# Replacements in a minibinder against a Haloferacales ArsR family regulator

The starting design was a 69-residue minibinder that laid two helices against an ArsR family transcriptional regulator from Haloferacales. All structures were computed, and every verdict on binding came from a prediction about the interface, not from a measurement.

Target sequence: MEQREEPPAGMLDELARVPVDEALDALNHSQRREVLMKLLTRDSQESLPVVFADSKGSADELDRAVTADYAHLSKLAEYGFISWNRDTQEVTQGSNFGDIDPLLQLLADNEAELPDSWL

Starting binder: RRRRLSRRARRRLRADREMAAFILRILKRVFEEYLEWRRERGYDDPEELLRTREAYLEFRRRLMRAMEQ

On the binder's first helix, M19, F22, I23 and I26 covered a leucine-rich surface that included target L24, L27, L103, L106 and L107. Binder V30 and F31 met target L12, while Y34 and W37 lay against target P8. On the second helix, F59 rested on target L15, A16, V18 and V20. Salt bridges joined binder R29 to target E113 and binder R51 to target D13.

## Step 1: E18→Y, F31→L, R62→G

This form of the binder was predicted to grip the target far less tightly than the starting design, which remained the running best. No reliable pose emerged. Binder E18 had hydrogen-bonded to target S117, F31 had covered target L12, and R62 had bonded to the backbone of target A16 and V18. Glycine could not replace those arginine bonds and tends to loosen helices, a plausible part of the loss.

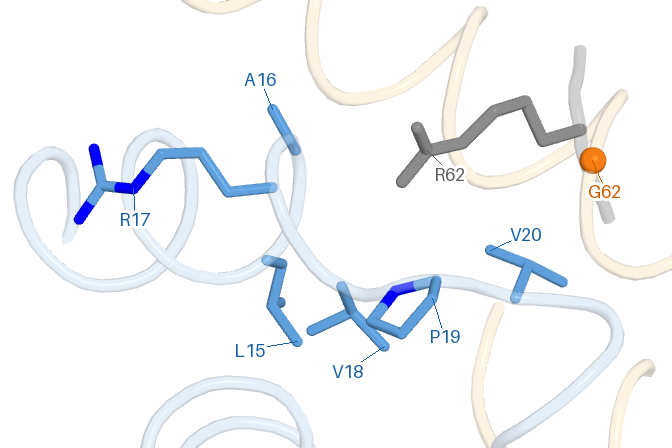
R62→G laid onto the earlier pose near target A16, V18 and V20, with the old side chain gray, the new orange and target residues blue. Each close-up shows one of several predicted models, with close polar atoms joined by dashes; the discussion ignores those that don't recur across predictions.

## Step 2: L27→I, Y34→M, R51→D

Once these replacements were made, the predicted interaction was undermined, and the placement became uncertain. Binder L27 had only grazed the target, but Y34 had lain against target P8 and A9. Aspartate at binder position 51 could not keep the salt bridge to target D13 and may have repelled it.

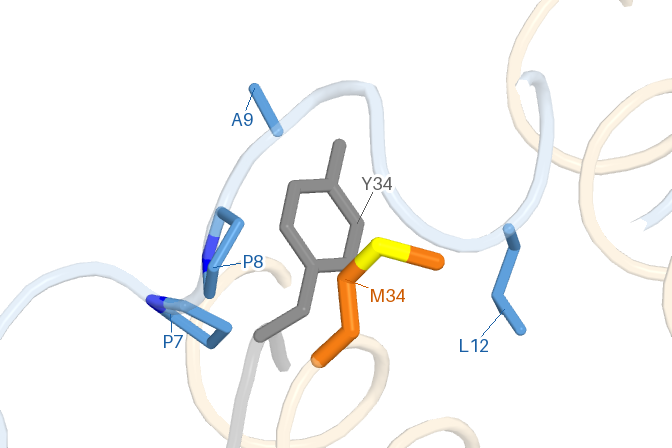
Y34→M beside target P7, P8, A9 and L12.

## Step 3: F22→R, I26→F, F59→I

For this variant, predicted affinity fell far below the running best, with no dependable pose. All the replacements struck largely nonpolar contacts: binder F22 by target L107 and P115, I26 by target L106, and F59 by target L15 and V20. Added charge, extra bulk and a lost ring, respectively, could each have spoiled the fit.

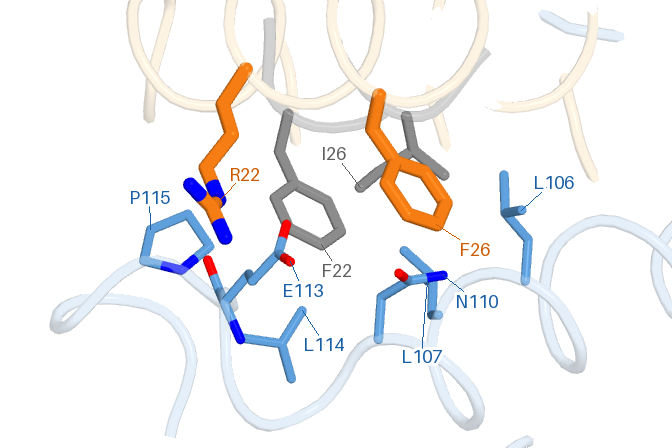
F22→R and I26→F laid onto the earlier pose near target L106, L107 and P115.

## Step 4: R41→P, A55→L, L63→A

With these replacements, modelled binding came out weaker than for the running best, and the binder could not be placed reliably. The original residues had only brushed the target, so lost contacts explained little. Proline may have disturbed the first helix, or leucine at position 55 may have crowded target L12, D13 and A16.

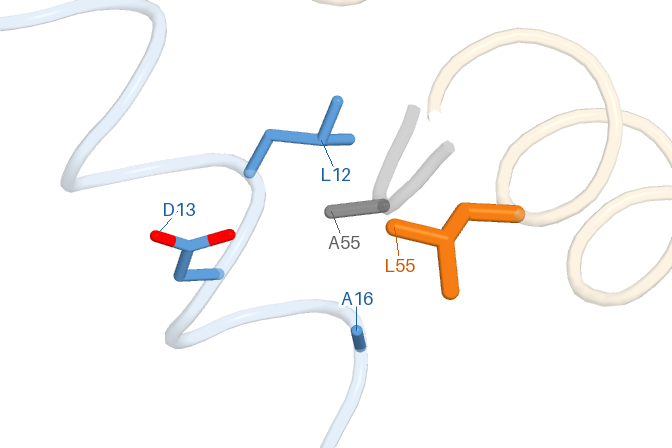
A55→L beside target L12, D13 and A16.

## Step 5: L27→F, R51→F, L63→D

This form was predicted to hold the target much less tightly, and its pose was unresolved. Binder position 51 gave up the charge that had paired with target D13, L27→F added bulk near target L12 and L15, and L63→D put an acid near nonpolar target V20. Their effects could not be separated.

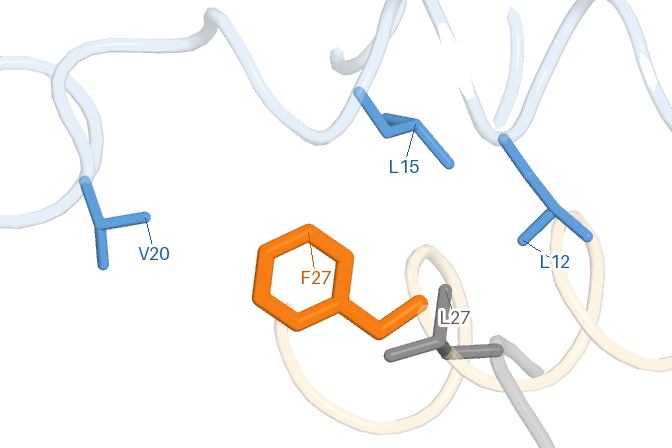
L27→F laid onto the earlier pose near target L12, L15 and V20.

## Step 6: R25→G, R29→E, E33→D

Once these replacements were made, the predicted interaction was preserved at about the level of the running best, which was retained. Binder positions 25 and 33 lost only marginal contacts. At position 29, a salt bridge to target E113 and a hydrogen bond to target N110 gave way to an acid close to E113. The tolerance of like charges suggested that the bridge contributed little here.

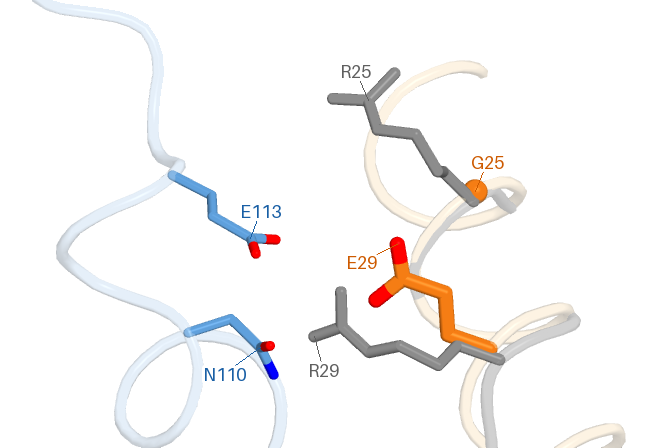
R29→E and R25→G near target N110 and E113.

## Step 7: D16→M, I26→L

For this variant, predicted affinity rose greatly, and it became the running best. Binder M16 traded the aspartate's hydrogen bond to target N28 for close contact with both N28 and L24. Binder L26 kept the isoleucine's partners, target L106 and N110. Target N28 also gained a backbone hydrogen bond with binder R12 and contact with binder M19. Wider nonpolar coverage and leucine's greater ease in a helix may both have helped.

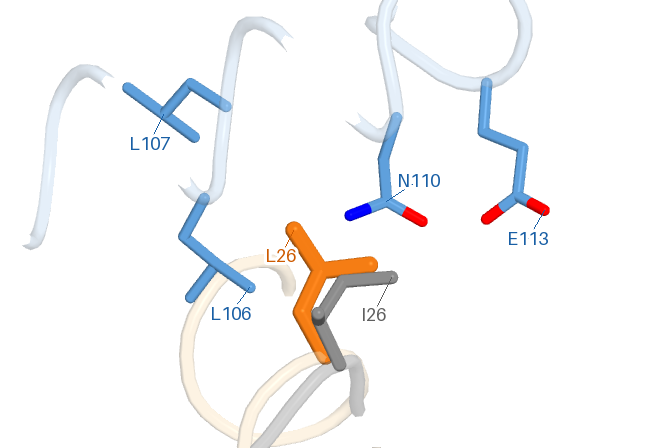
I26→L among target L106, L107, N110 and E113.

## Step 8: R29→K, Y56→F, R62→L

With these replacements, computed binding came out weaker than for the running best. Binder K29 lost the bridge to target E113 and only skimmed N110. Binder L62 still met target V20 but could not bond to the backbone of A16 and V18. Binder F56 settled more closely against target L12, apparently too little to compensate.

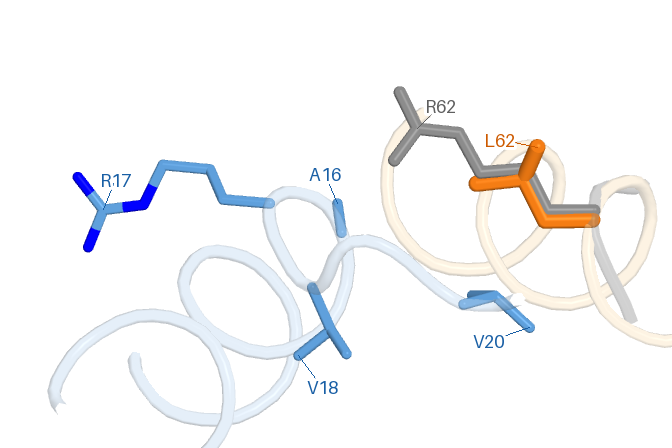
R62→L beside target A16, V18 and V20.

## Step 9: F22→Y, E48→D, R51→F

This form was expected to grip the target far less tightly, and it had no trustworthy pose. Binder E48 and R51 had been making only light contact, whereas F22 had nestled among target L107, E113, L114 and P115. Tyrosine's hydroxyl may have been hard to accommodate there, although R51→F had also appeared in an earlier large loss.

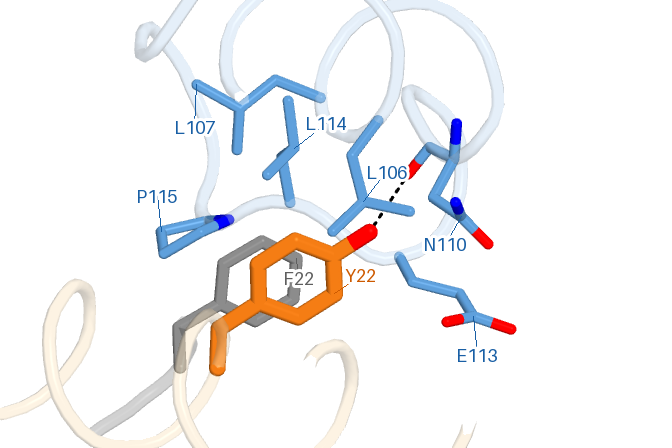
F22→Y near target L107, E113, L114 and P115.

## Step 10: F22→I, R41→E, T52→Q

Once these replacements were made, the predicted interaction was strengthened, and all were carried forward. Binder I22 lay against target P115 and W118, so a ring was not required there. Binder Q52 kept the threonine's contacts with target A9 and L12, and its longer amide side chain added a hydrogen bond to D13. Position 41 stayed clear of the target, while binder R25 gained a salt bridge to target E113.

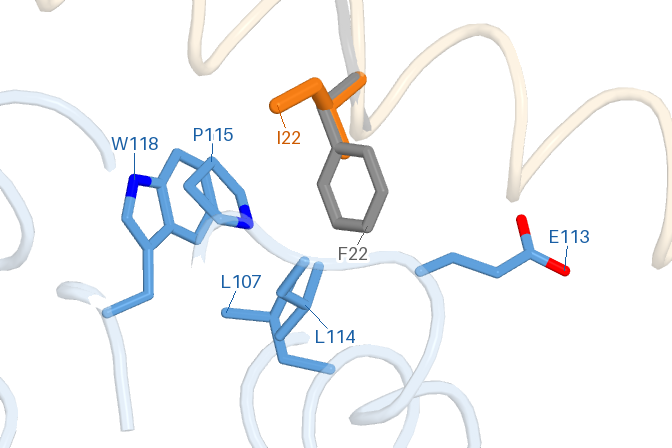
F22→I near target L107, P115 and W118.

## Step 11: R29→K, L57→H

For this variant, predicted affinity stayed about level, and the running best was unchanged. Binder K29 this time kept both the hydrogen bond to target N110 and the bridge to E113, while position 57 made no lasting contact. Lysine could apparently stand in for arginine, hinting that the loss in step 8 arose from its companions.

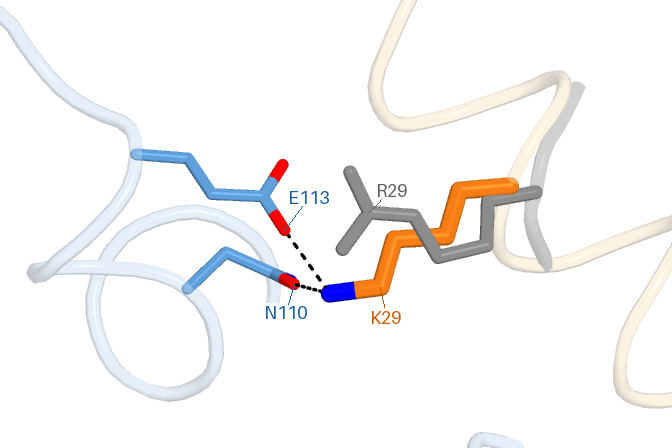
R29→K beside target N110 and E113.

## Step 12: E33→L, R62→W

With these replacements, modelled binding came out far weaker, and the pose was uncertain. Binder E33 had no stable partner, but R62 had lain against target V20 and bonded to the backbone of V18. A rigid indole probably suited that site less well than a long, flexible hydrogen-bond donor.

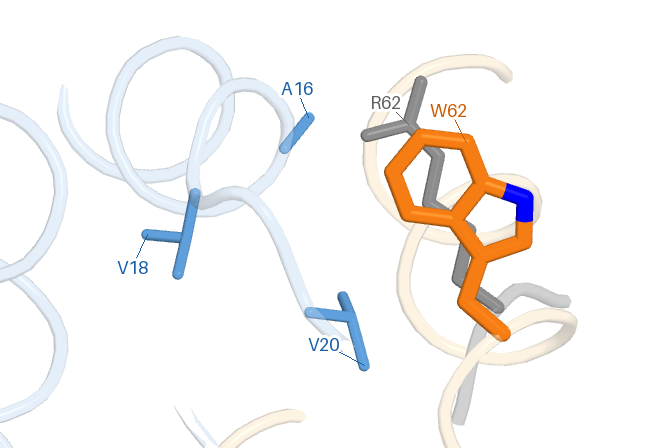
R62→W beside target A16, V18 and V20.

## Step 13: E18→F, R29→K, V30→K

This form was predicted to grip the target more tightly and became the running best. Binder F18 lay against target P115, which the glutamate had only grazed; aromatic rings often pair well with proline. Binder K30 left the valine's partner, target L12, and reached M11 and L106, presumably using its long hydrocarbon stem. Binder K29 kept the existing bonds and had seemed neutral in step 11, so the gain more likely came from position 18, 30 or both.

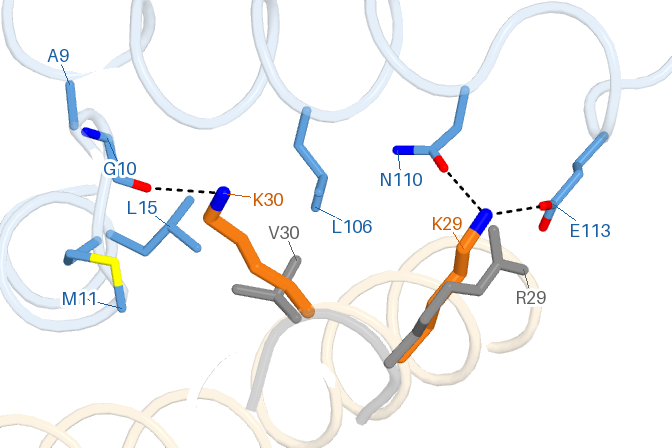
V30→K and R29→K near target M11, L106, N110 and E113.

## Step 14: R12→Q, M16→G, I23→M

Once these replacements were made, the predicted interaction was badly undermined. Binder G16 had no side chain to cover target L24, and Q12 lost the backbone hydrogen bond to target N28. Binder M23 added target L107 to its contact with L103, but K29 lost its salt bridge and K30 left target M11. Weaker anchoring around target L24 and N28 was a plausible cause.

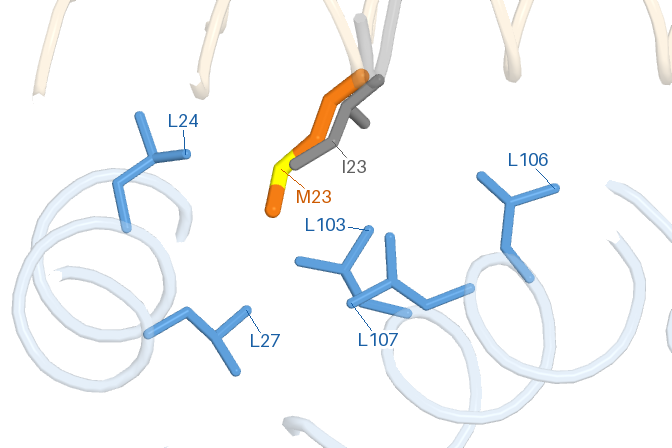
I23→M among target L24, L27, L103 and L107.

## Step 15: L26→F, F31→P, Y43→R

For this variant, predicted affinity fell sharply, and no convincing pose was found. Binder L26 had fitted against target L106, N110 and E113, where a ring may have been too bulky. Proline at position 31 removed the ring covering target L12 and probably kinked the helix. The binder's loop residue Y43 had rested on target P7.

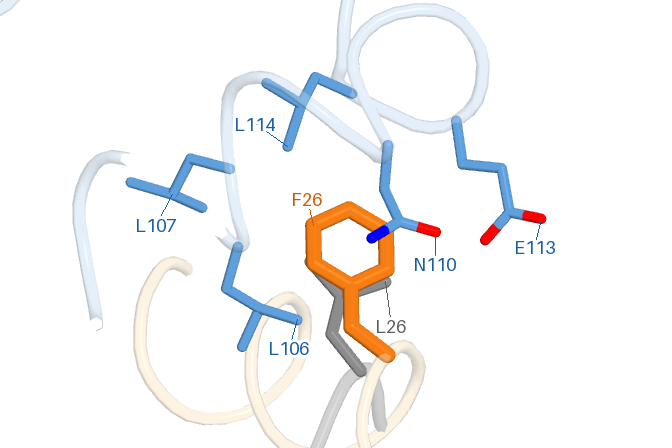
L26→F near target L106, L107, N110 and E113.

## Step 16: M16→L, K30→D, Y43→D

With these replacements, computed binding came out far weaker than for the running best. Binder L16 still covered target L24, but D43 let go of target P7. Binder D30 lost target M11 and only brushed L106, probably because a short acid could neither reach nor suit those nonpolar side chains.

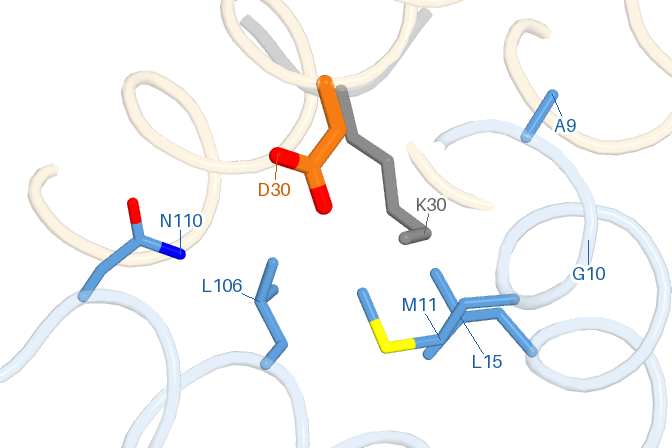
K30→D near target M11, L106 and N110.

## Step 17: E32→R, Y43→E

This form was predicted to grip the target about as tightly as the running best and was not carried forward. Binder position 32 stayed out of contact. Binder E43 lost target P7, while K30 picked up target P8. The loop contact thus looked dispensable, casting more suspicion on K30→D in step 16.

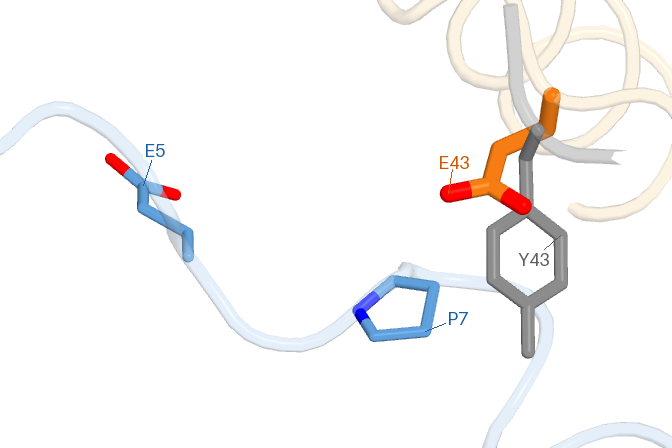
Y43→E near target E5 and P7.

## Step 18: A15→N, L26→Q, L63→W

Once these replacements were made, the predicted interaction was severely undermined. Binder N15 gained a hydrogen bond to target S117, and Q26 bonded to target N110 but left L106. Binder W63 spread from target L24 onto V20 and L103. The pose shifted, pulling binder M19 off target L24 and N28. The new contacts apparently did not repay the disrupted packing.

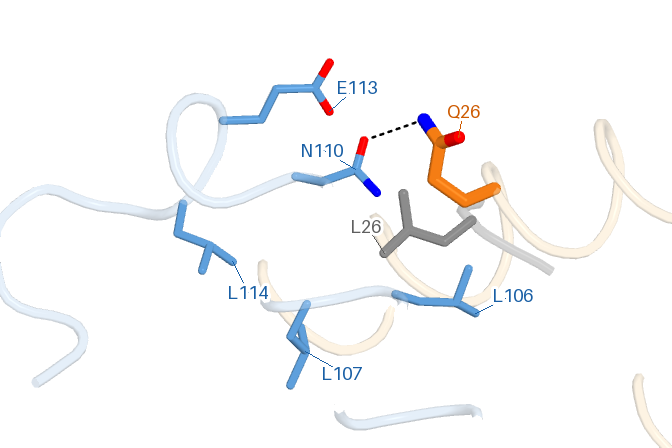
L26→Q beside target L106, N110 and E113.

## Step 19: K29→H, E41→N, Q52→Y

For this variant, predicted affinity fell steeply. Binder H29 lost both target N110 and E113, and N41 lost a faint contact with target Q3. Binder Q52 had hydrogen-bonded to target D13 and the backbone of L12 and D13, which tyrosine only grazed. Since position 29 had tolerated losing its bridge in an earlier design, the glutamine's bonds seemed the likelier cost.

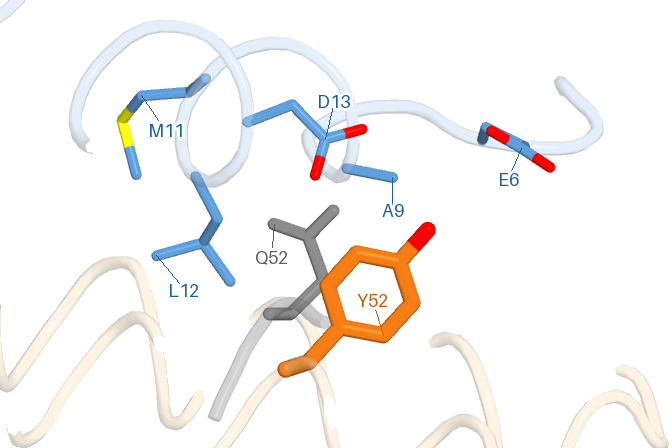
Q52→Y beside target A9, L12 and D13.

## The resulting design

The overall best came from step 13 and carried D16→M, E18→F, F22→I, I26→L, R29→K, V30→K, R41→E and T52→Q. It was predicted to bind far better than the start, with a confidently modelled interface.

Final binder: RRRRLSRRARRRLRAMRFMAAIILRLLKKKFEEYLEWRREEGYDDPEELLRQREAYLEFRRRLMRAMEQ

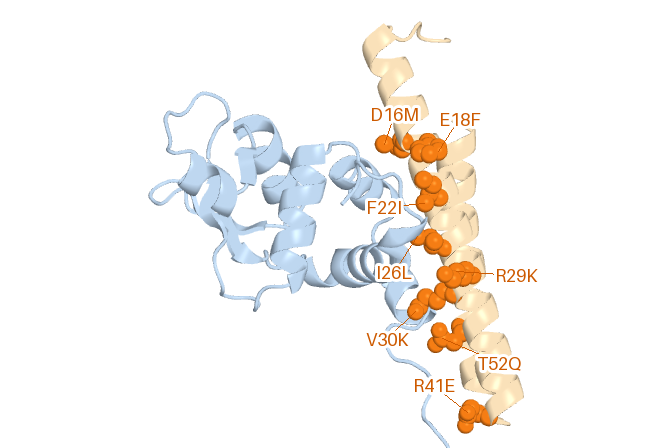
The final complex, with the target pale blue, the binder pale orange and side chains that differ from the start as orange spheres.

## What the target wants from a binder

The predictions favored a nonpolar face along the binder's first helix: M16 and M19 over target L24, F18 and I22 against target P115, I23 on target L103, L26 on target L106, and F31 on target L12. Position 30 suited a long side chain able to reach target M11 and L106. On the second helix, they favored an amide at 52 to bond around target D13, with R51 alongside, and retention of F59 and R62 by target V20 and L63 by target L24. Position 29 accepted arginine or lysine opposite target E113, while 32, 43 and 57 appeared tolerant.

Designs were predicted to fare worse with proline in the first helix, glycine at 16 or 62, arginine or tyrosine at 22, phenylalanine or glutamine at 26, aspartate at 30, tyrosine at 52, or any tested substitute at 51, 62 or 63. Because replacements always came in groups, these preferences remained inferences. Overall, the predictions favored well-fitted nonpolar side chains on the target's leucines and prolines, with polar groups placed where they could reach a partner.